# Reading a nanobody's interface with a DsrE/DsrF family protein

The target, an intracellular sulfur oxidation DsrE/DsrF family protein from Gammaproteobacteria: MAITQLLIHAPTVDALKRAQNNARNLLKLEPDAQIEIVINGPATALAVTLSDEDILSRLVICRNSLQAQTLSAQDQVKQVDAAVQYLAHQQAKGWSYIRA

The starting binder, a nanobody: QVQLVETGGGLVQPGGSLRLSCTASGFTFKKSWMYWVRQAPGKGLEWLSEIGFLGNRKSYADSVKGRFTISRDNAKNTLYLQMNSLQPDDTAVYFCAKPETNRGTYLEDLAYWGQGTQVTVSS

Predicted structure:
């Protein structure tokens, strides 16, 4: 049985707010879904303030965006060099993509 | 200081199973993404698997997908690799590893490594 693997791209503050709800809604329907919320651009400023551990476990924050905005991510949050590269690589592995 | 110690390696016949453990100390294990990597004799390092700090995000290399399962027990500061359907090509030294920060998508990001445990698959 195939487990859903979903990338929710959140490039703006409003997209990140929606991405959190999207993840929660999908998990109610598919508790085993693998969900990554990929953060870049202006969403980065909201992302570094989040504290819900389940949401934090799903974040992937673009390091270029952190550096450009002089922000630091929470210790447990995954960082990647560039969101665009990560998104492309994960889709090549068969992950589905939505932009929140 | 970060310490990672792998155990559970050994000799196994083709088709067999092994469970590797990695005991961690010197850092906040429950906040760290963790990784398994192997090195076959005379070969380069092969990234195998990753697991997120809550254990709810897992990824595998195509070579082991469906046969290997990564897991963790944050209460025991221990990482696991369940290896099923082992074949001679799985013979390698297996390492657990972690990045300096949680950016271990690629081998070059992995900063801390255990000493490794030998797995040998032979008739």
């Amino acid at each position: 049985m195939a487990i859903t693997q979903l990338l929710i791209h959140a490039p703006t503050v409003d997209a990140l707010k929606r991405a959190q709800n999207n993840a929660r809604n999908l998990l109610k329907l598919e508790p085993d879904a693998q969900i990554e919320i990929v953060i870049n651009g202006p969403a980065t400023a909201l992302a570094v303030t989040l504290s819900d551990e389940d949401i934090l476990s799903r974040l992937v924050i673009c390091r270029n965006s952190l550096q450009a905005q002089t922000l630091s991510a929470q210790d447990q949050v995954k960082q990647v060099d560039a969101a665009v590269q990560y998104l492309a690589h994960q889709q090549a592995k068969g992950w589905s993509y939505i932009r929140a | 200081q970060v310490q990672l110690v792998e155990t559970g390696g050994g000799l196994v016949q083709p088709g067999g199973s092994l469970r590797l453990s990695c005991t961690a100390s010197g850092f906040t294990f429950k906040k760290s993404w963790m990784y398994w990597v192997r090195q076959a004799p005379g070969k380069g390092l092969e990234w195998l698997s990753e697991i997120g700090f809550l254990g709810n995000r897992k990824s595998y290399a195509d070579s082991v997908k469906g046969r290997f399962t990564i897991s963790r027990d944050n209460a025991k500061n221990t990482l696991y690799l369940q290896m099923n359907s082992l074949q001679p090509d799985d013979t390698a030294v297996y390492f657990c590893a972690k990045p300096e920060t949680n950016r271990g998508t690629y081998l070059e990001d992995l900063a801390y490594w255990g000493q490794g445990t030998q797995v040998t698959v032979s008739s």

The site on the target includes a helical stretch from Glu53 to Arg58, a strand carrying Gln34 and Glu36, a loop from Asp75 to Val80, and a helix carrying Tyr86, His89 and Gln90. The nanobody starts with its second binding loop, CDR2, against the helical stretch and the strand, while all three CDRs touch the target loop. Numbering is sequential along each chain and follows no antibody scheme.

All structures and outcomes here are computed predictions, and real binding may differ. Each variant is made from, and compared with, the best design so far, called the incumbent.

## 1. F53S and R57Y

Together, F53S and R57Y are predicted to destabilize the complex severely. In the incumbent, binder Phe53 rests against target Leu56, Ser57 and Gln76. Binder Arg57 forms a salt bridge with target Glu36 and hydrogen-bonds to the target backbone from Ser57 to Leu59. The variant cannot be placed reliably on the target, so its contacts are unknown, and neither mutation can be blamed alone.

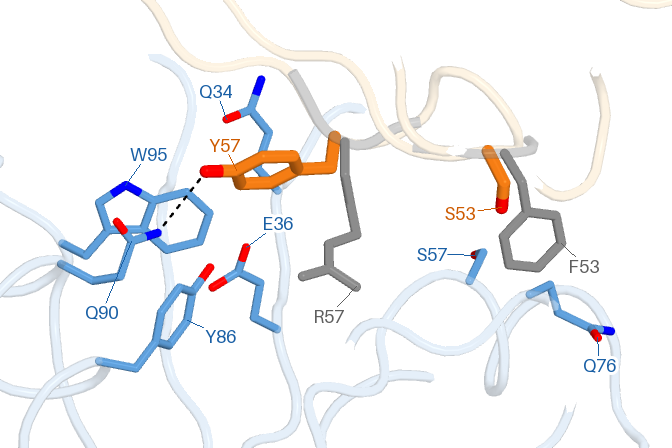
R57Y and F53S, with old side chains in gray, new ones in orange, and target residues including Glu36, Ser57 and Gln76 in blue. Only one of the repeated predictions is pictured each time, with dashes for its possible hydrogen bonds; the text goes by what most predictions agree on, which may be fewer bonds.

## 2. K31N and N56Q

The pair K31N and N56Q is predicted to destabilize the complex. Binder Asn31 keeps the lysine's contact with target Gln76 and adds a hydrogen bond to Asp75. Binder Gln56 trades the bond to target Ser57 for bonds to Arg58 and, through its own backbone, Gln34. Binder Gly104 also gains a backbone bond to target Gln79. More hydrogen bonds evidently need not mean a better design.

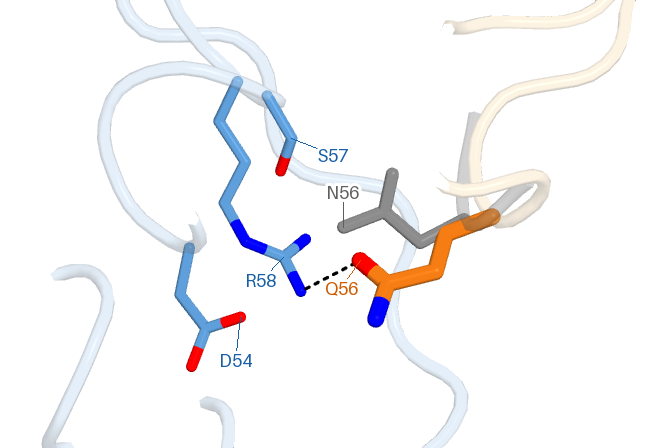
N56Q beside target Asp54, Ser57 and Arg58.

## 3. R57G and S59M

With R57G and S59M, the complex is predicted to be more stable, and both mutations are carried forward. Glycine gives up all of binder Arg57's contacts, including the salt bridge to target Glu36, but also removes a positive charge near target Lys78. Binder Met59 reaches target Gln90, where serine made no lasting contact.

Elsewhere, binder Trp33 gains a hydrogen bond to the backbone of target Gln76, and binder Tyr106 engages target Asp81. Relieved repulsion, new packing or both may explain the gain.

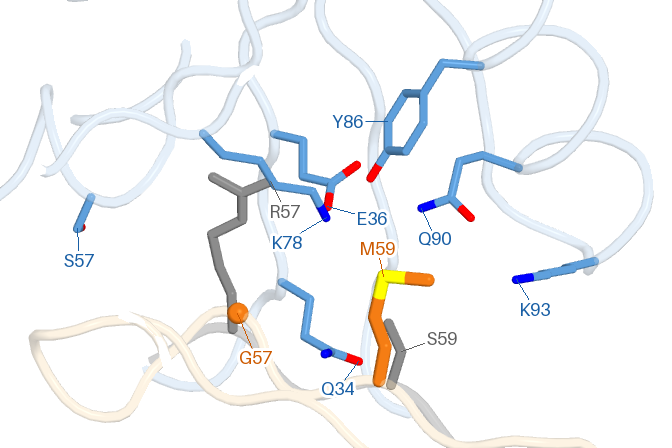
R57G and S59M near target Glu36, Ser57, Lys78 and Gln90.

## 4. E50Y

E50Y is predicted to destabilize the complex greatly. Binder Glu50 forms a salt bridge with target Lys78, and tyrosine replaces its carboxylate with a bulky, neutral ring. No dependable binding geometry emerges for the variant, which suggests that the charge pair helps position the nanobody or that the ring does not fit.

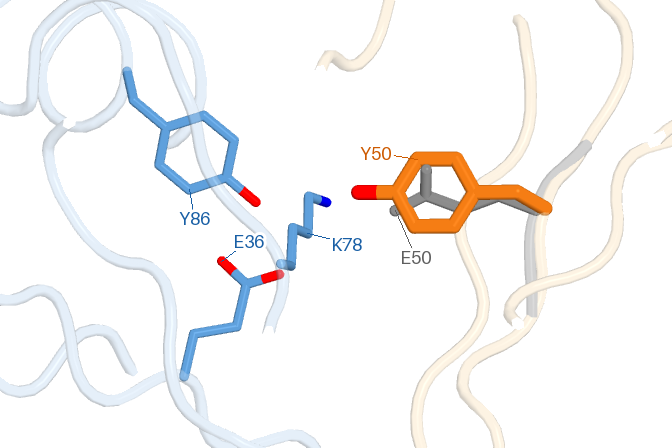
E50Y laid onto the earlier design's pose, with target Glu36, Lys78 and Tyr86.

## 5. N56D

For N56D, the prediction is a large loss of stability. Binder Asp56 keeps the asparagine's hydrogen bond to target Ser57 and adds a salt bridge with target Arg58, so the contacts do not explain the result. One possibility is that a negative charge sits poorly beside a helix that also carries target Glu53 and Asp54.

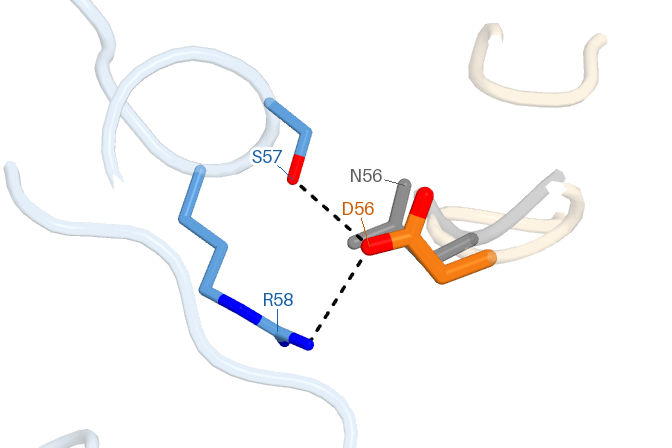
N56D with target Ser57 and Arg58.

## 6. F53W

F53W is predicted to destabilize the complex sharply. Like phenylalanine, binder Trp53 lies against target Leu56, Ser57 and Gln76, and it adds a hydrogen bond to target Glu53. Elsewhere, binder Arg103 stops packing against target Arg63. The larger ring may shift how the nanobody sits, although these contacts hardly account for so large a loss.

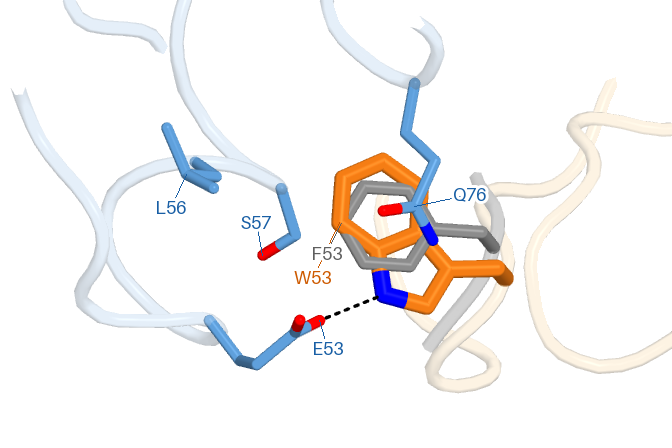
F53W among target Glu53, Leu56, Ser57 and Gln76.

## 7. G52N and M59Q

Combining G52N with M59Q is predicted to stabilize the complex, giving a new incumbent. Binder Asn52 hydrogen-bonds to the backbone of target Ser57, where glycine had no steady partner. Binder Met59 simply leaned on target Gln90, whereas Gln59 hydrogen-bonds to target Glu36, Tyr86 and Gln90 and lies against Trp95. An amide both donates and accepts hydrogen bonds, which plausibly suits this polar cluster, but the two mutations share the credit.

Binder Asn56 also gains a bond to target Asp54, binder Gly104 pairs with the backbone of target Gln79, and binder Tyr106 exchanges target Asp81 for His89.

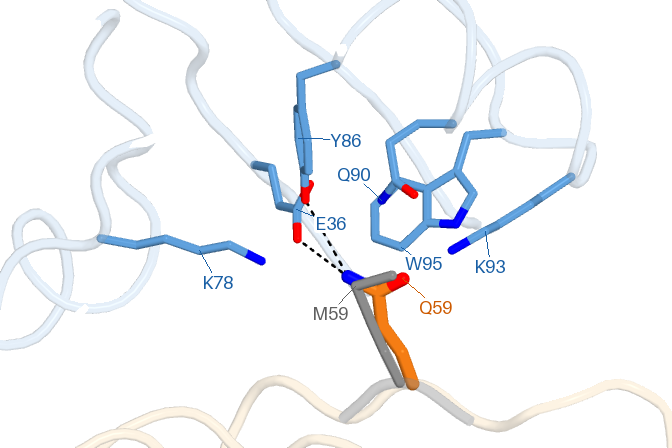
M59Q with target Glu36, Tyr86, Gln90 and Trp95.

## 8. R103S

R103S leaves predicted stability about the same, so the incumbent stays. Binder Arg103 forms a salt bridge with target Asp81 but lies against the like-charged target Arg63. Serine gives up both attraction and repulsion and hydrogen-bonds to Arg63, while binder Gly104 loses its backbone bond to target Gln79. These changes may roughly cancel.

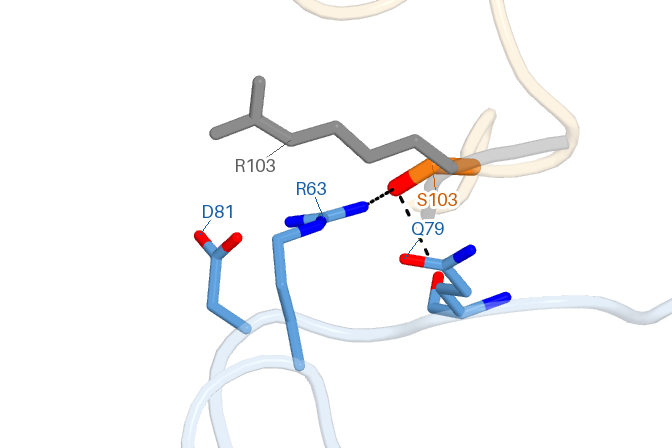
R103S near target Arg63, Gln79 and Asp81.

## 9. K58Y and R103Y

K58Y with R103Y is predicted to make little difference to the complex, and neither is kept. Binder Tyr58 retains the lysine's backbone hydrogen bond to target Gln34 and adds side-chain bonding and packing there. Binder Tyr103 rests on target Arg63 and Gln79, without the arginine's repulsion or its salt bridge. Either both positions are tolerant or the effects offset each other.

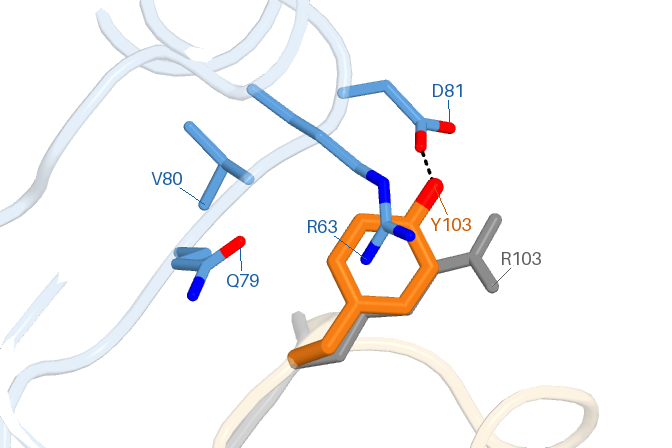
R103Y beside target Arg63, Gln79, Val80 and Asp81.

## 10. F53Y and Q59V

Introducing F53Y and Q59V is predicted to destabilize the complex. Binder Tyr53 keeps the phenylalanine's packing and adds hydrogen bonds to target Glu53 and the Ser57 backbone. Binder Val59, short and nonpolar, loses the bonds to target Glu36, Tyr86 and Gln90 and only grazes Trp95. Binder Asn56 also loses its bond to target Asp54. The missing polar network is a plausible cause, but the tyrosine may contribute.

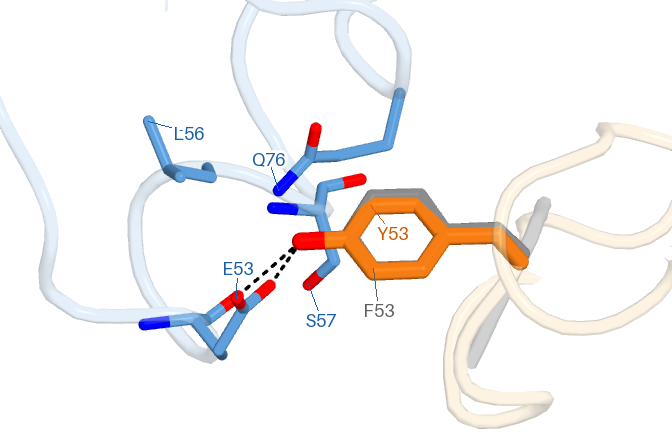
F53Y with target Glu53, Leu56, Ser57 and Gln76.

## 11. N102S and G104Q

In CDR3, N102S and G104Q together lower the predicted stability. Binder Ser102 still bonds to the backbone of target Asp75, but both mutated positions lose their backbone pairing with target Gln79. Binder Gln104 merely brushes target Gln79 and Asp81. Binder Tyr106 leaves target His89, and binder Gln59 leaves target Trp95. Glycine permits backbone shapes that other residues resist, so the loop may have changed shape, though either mutation could be responsible.

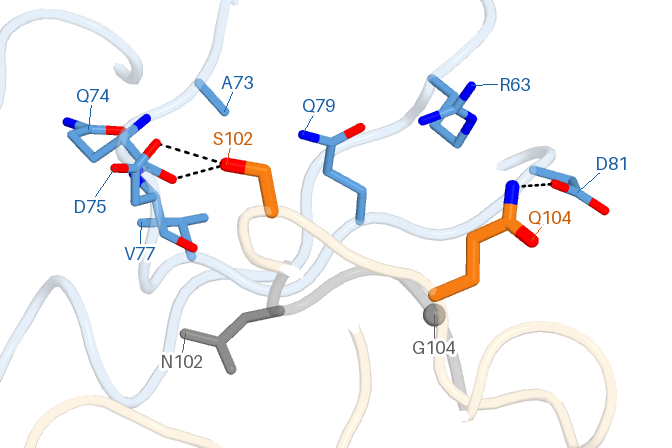
N102S and G104Q, with the old binder laid onto the new pose near target Asp75, Gln79 and Asp81.

## 12. T105A

T105A is predicted to stabilize the complex and joins the incumbent. Binder Thr105 makes only glancing contact with target Lys78 and Tyr86, whereas Ala105 packs against Tyr86. Removing threonine's branch probably lets the small methyl group settle closer to the ring. A smaller side chain can sometimes make the better contact.

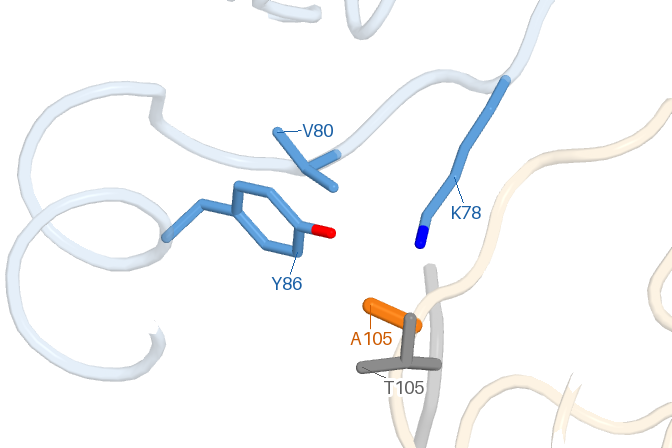
T105A with target Lys78, Val80 and Tyr86.

## 13. G57P

With G57P, the complex is predicted to be far less stable. Binder Pro57 presses against target Gln34, which glycine scarcely reaches, but the neighboring binder Asn56 loses its hydrogen bonds to target Asp54 and Ser57. Proline restricts the backbone and has no amide hydrogen, so it may prevent the turn that presents Asn56 to the helix.

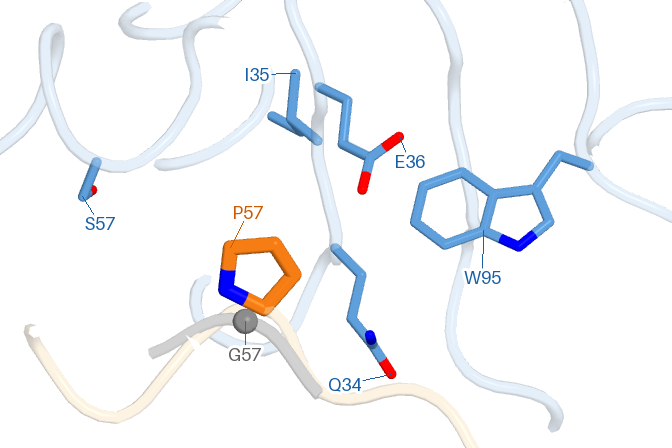
G57P near target Gln34, Glu36 and Ser57.

## 14. T101N

T101N brings a predicted gain in stability and is carried forward. Binder Thr101 has no persistent target contact, and Asn101 only skims target Gln79, so the local contacts explain little. Over in CDR1, binder Lys31 gains a salt bridge with target Asp75. The benefit may therefore be indirect, through a small adjustment of the loops.

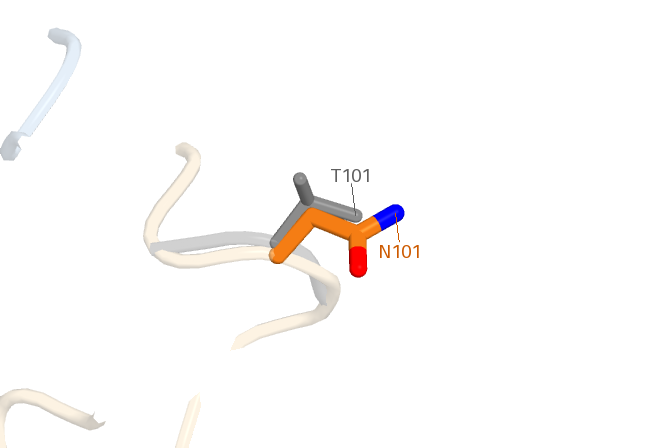
T101N, with no target residue close enough to be drawn.

## 15. W33Q

Under W33Q, predicted stability is essentially unchanged, and the incumbent keeps its tryptophan. Binder Gln33 still lies along target Lys78 but lacks the hydrogen bond to the backbone of target Gln76. Binder Asn102 now bonds to that backbone, perhaps compensating. A large aromatic ring does not appear necessary here.

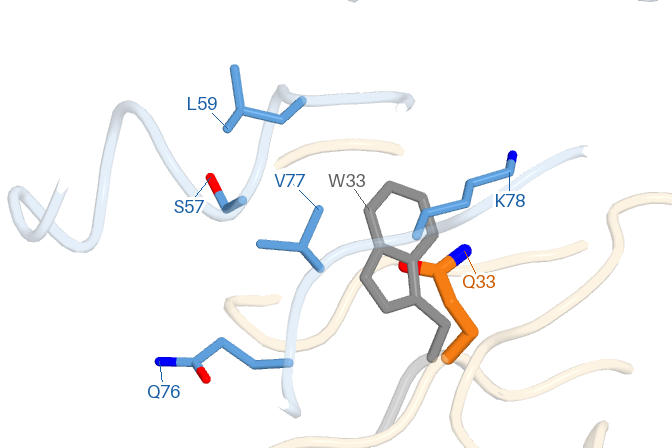
W33Q beside target Gln76, Val77 and Lys78.

## 16. K31P and W33D

K31P and W33D are jointly predicted to destabilize the complex. Binder Pro31 stays against target Gln76 but loses the salt bridge to Asp75. Binder Asp33 replaces the tryptophan's packing and hydrogen bond with a salt bridge to target Lys78.

Elsewhere, binder Lys30 pairs with target Glu53, binder Asn102 shifts its bond from the backbone of target Asp75 to that of Gln76, and binder Gln59 loses its bond to target Tyr86. The new charge pairs apparently fail to cover the losses, and neither mutation can be singled out.

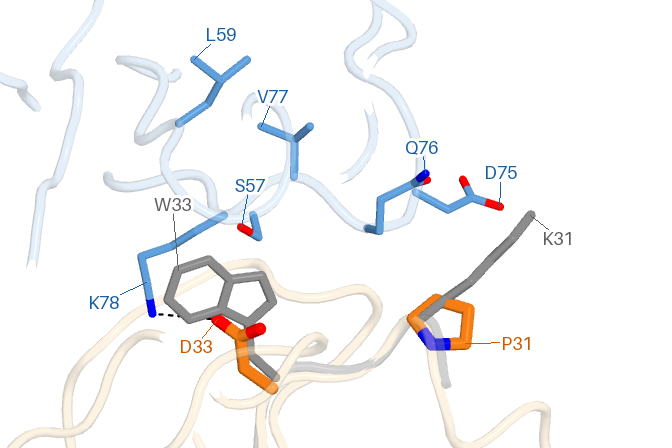
W33D and K31P with target Asp75, Gln76 and Lys78.

## 17. Y35E and K58Y

The variant carrying Y35E and K58Y is predicted to form a less stable complex. Binder Tyr35 lightly touches target Lys78, while Glu35 finds no steady partner despite its complementary charge. Binder Tyr58 again adds contacts with target Gln34, and binder Gln59 loses its bond to target Tyr86. Tyr35 might support neighboring binder side chains, but neither mutation is tested alone.

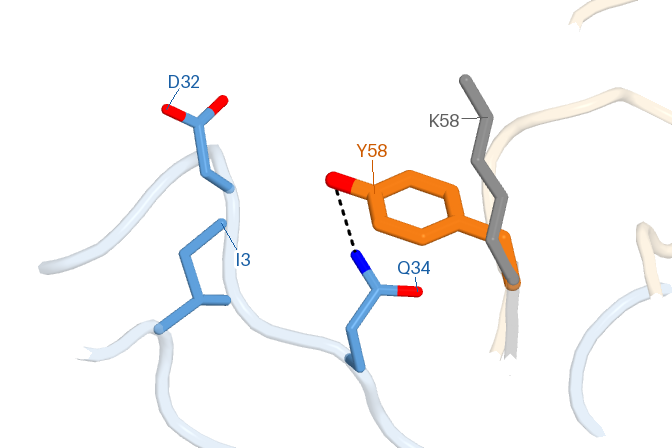
K58Y near target Ile3, Asp32 and Gln34.

## The final design

The best design overall is variant 14, which carries G52N, R57G, S59Q (by way of methionine), T101N and T105A. Its complex is predicted to be far more stable than that of the starting design, and its interface is modelled with confidence.

Final sequence: QVQLVETGGGLVQPGGSLRLSCTASGFTFKKSWMYWVRQAPGKGLEWLSEINFLGNGKQYADSVKGRFTISRDNAKNTLYLQMNSLQPDDTAVYFCAKPENNRGAYLEDLAYWGQGTQVTVSS

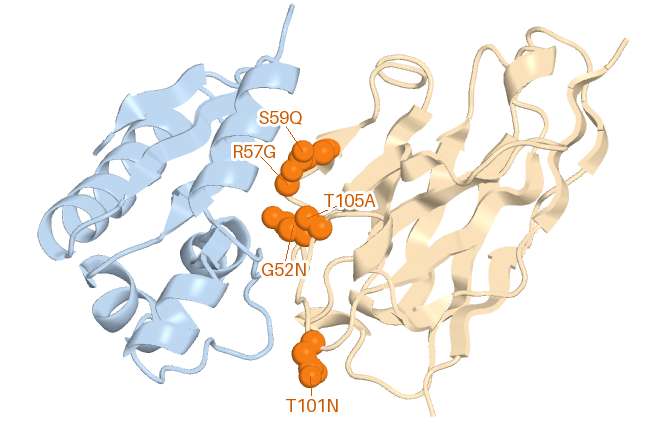
The whole final complex, with the target in pale blue, the binder in pale orange, and side chains that differ from the start as orange spheres.

## What this target wants from a binder

The predictions favor a CDR2 that combines one well-placed negative charge, a modest ring and neutral amides. Binder Glu50 pairs with target Lys78, and binder Phe53 covers target Leu56, Ser57 and Gln76. Binder Asn52 and Asn56 hydrogen-bond to the helix around target Ser57, while binder Gln59 reaches target Glu36, Tyr86 and Gln90. Glycine at binder position 57 probably gives the loop the freedom it needs.

In CDR3, the predictions favor keeping binder Asn102 and Gly104 paired with the backbone of target Gln79, along with asparagine at 101 and a small alanine at 105 against target Tyr86. Binder Tyr106 on target His89 and binder Lys31 beside target Asp75 round out the interface. There is more latitude at binder position 33, which accepts glutamine, and at 103, which accepts serine.

On the binder, the predictions argue most clearly against tyrosine at 50, tryptophan at 53, aspartate at 56 and proline at 57. Paired mutations also caution against other replacements of Phe53 or Asn56, valine at 59, and changing Asn102 and Gly104 together. Several variants gain a hydrogen bond or salt bridge yet lose predicted stability, so weigh each new contact against what changes across the rest of the interface.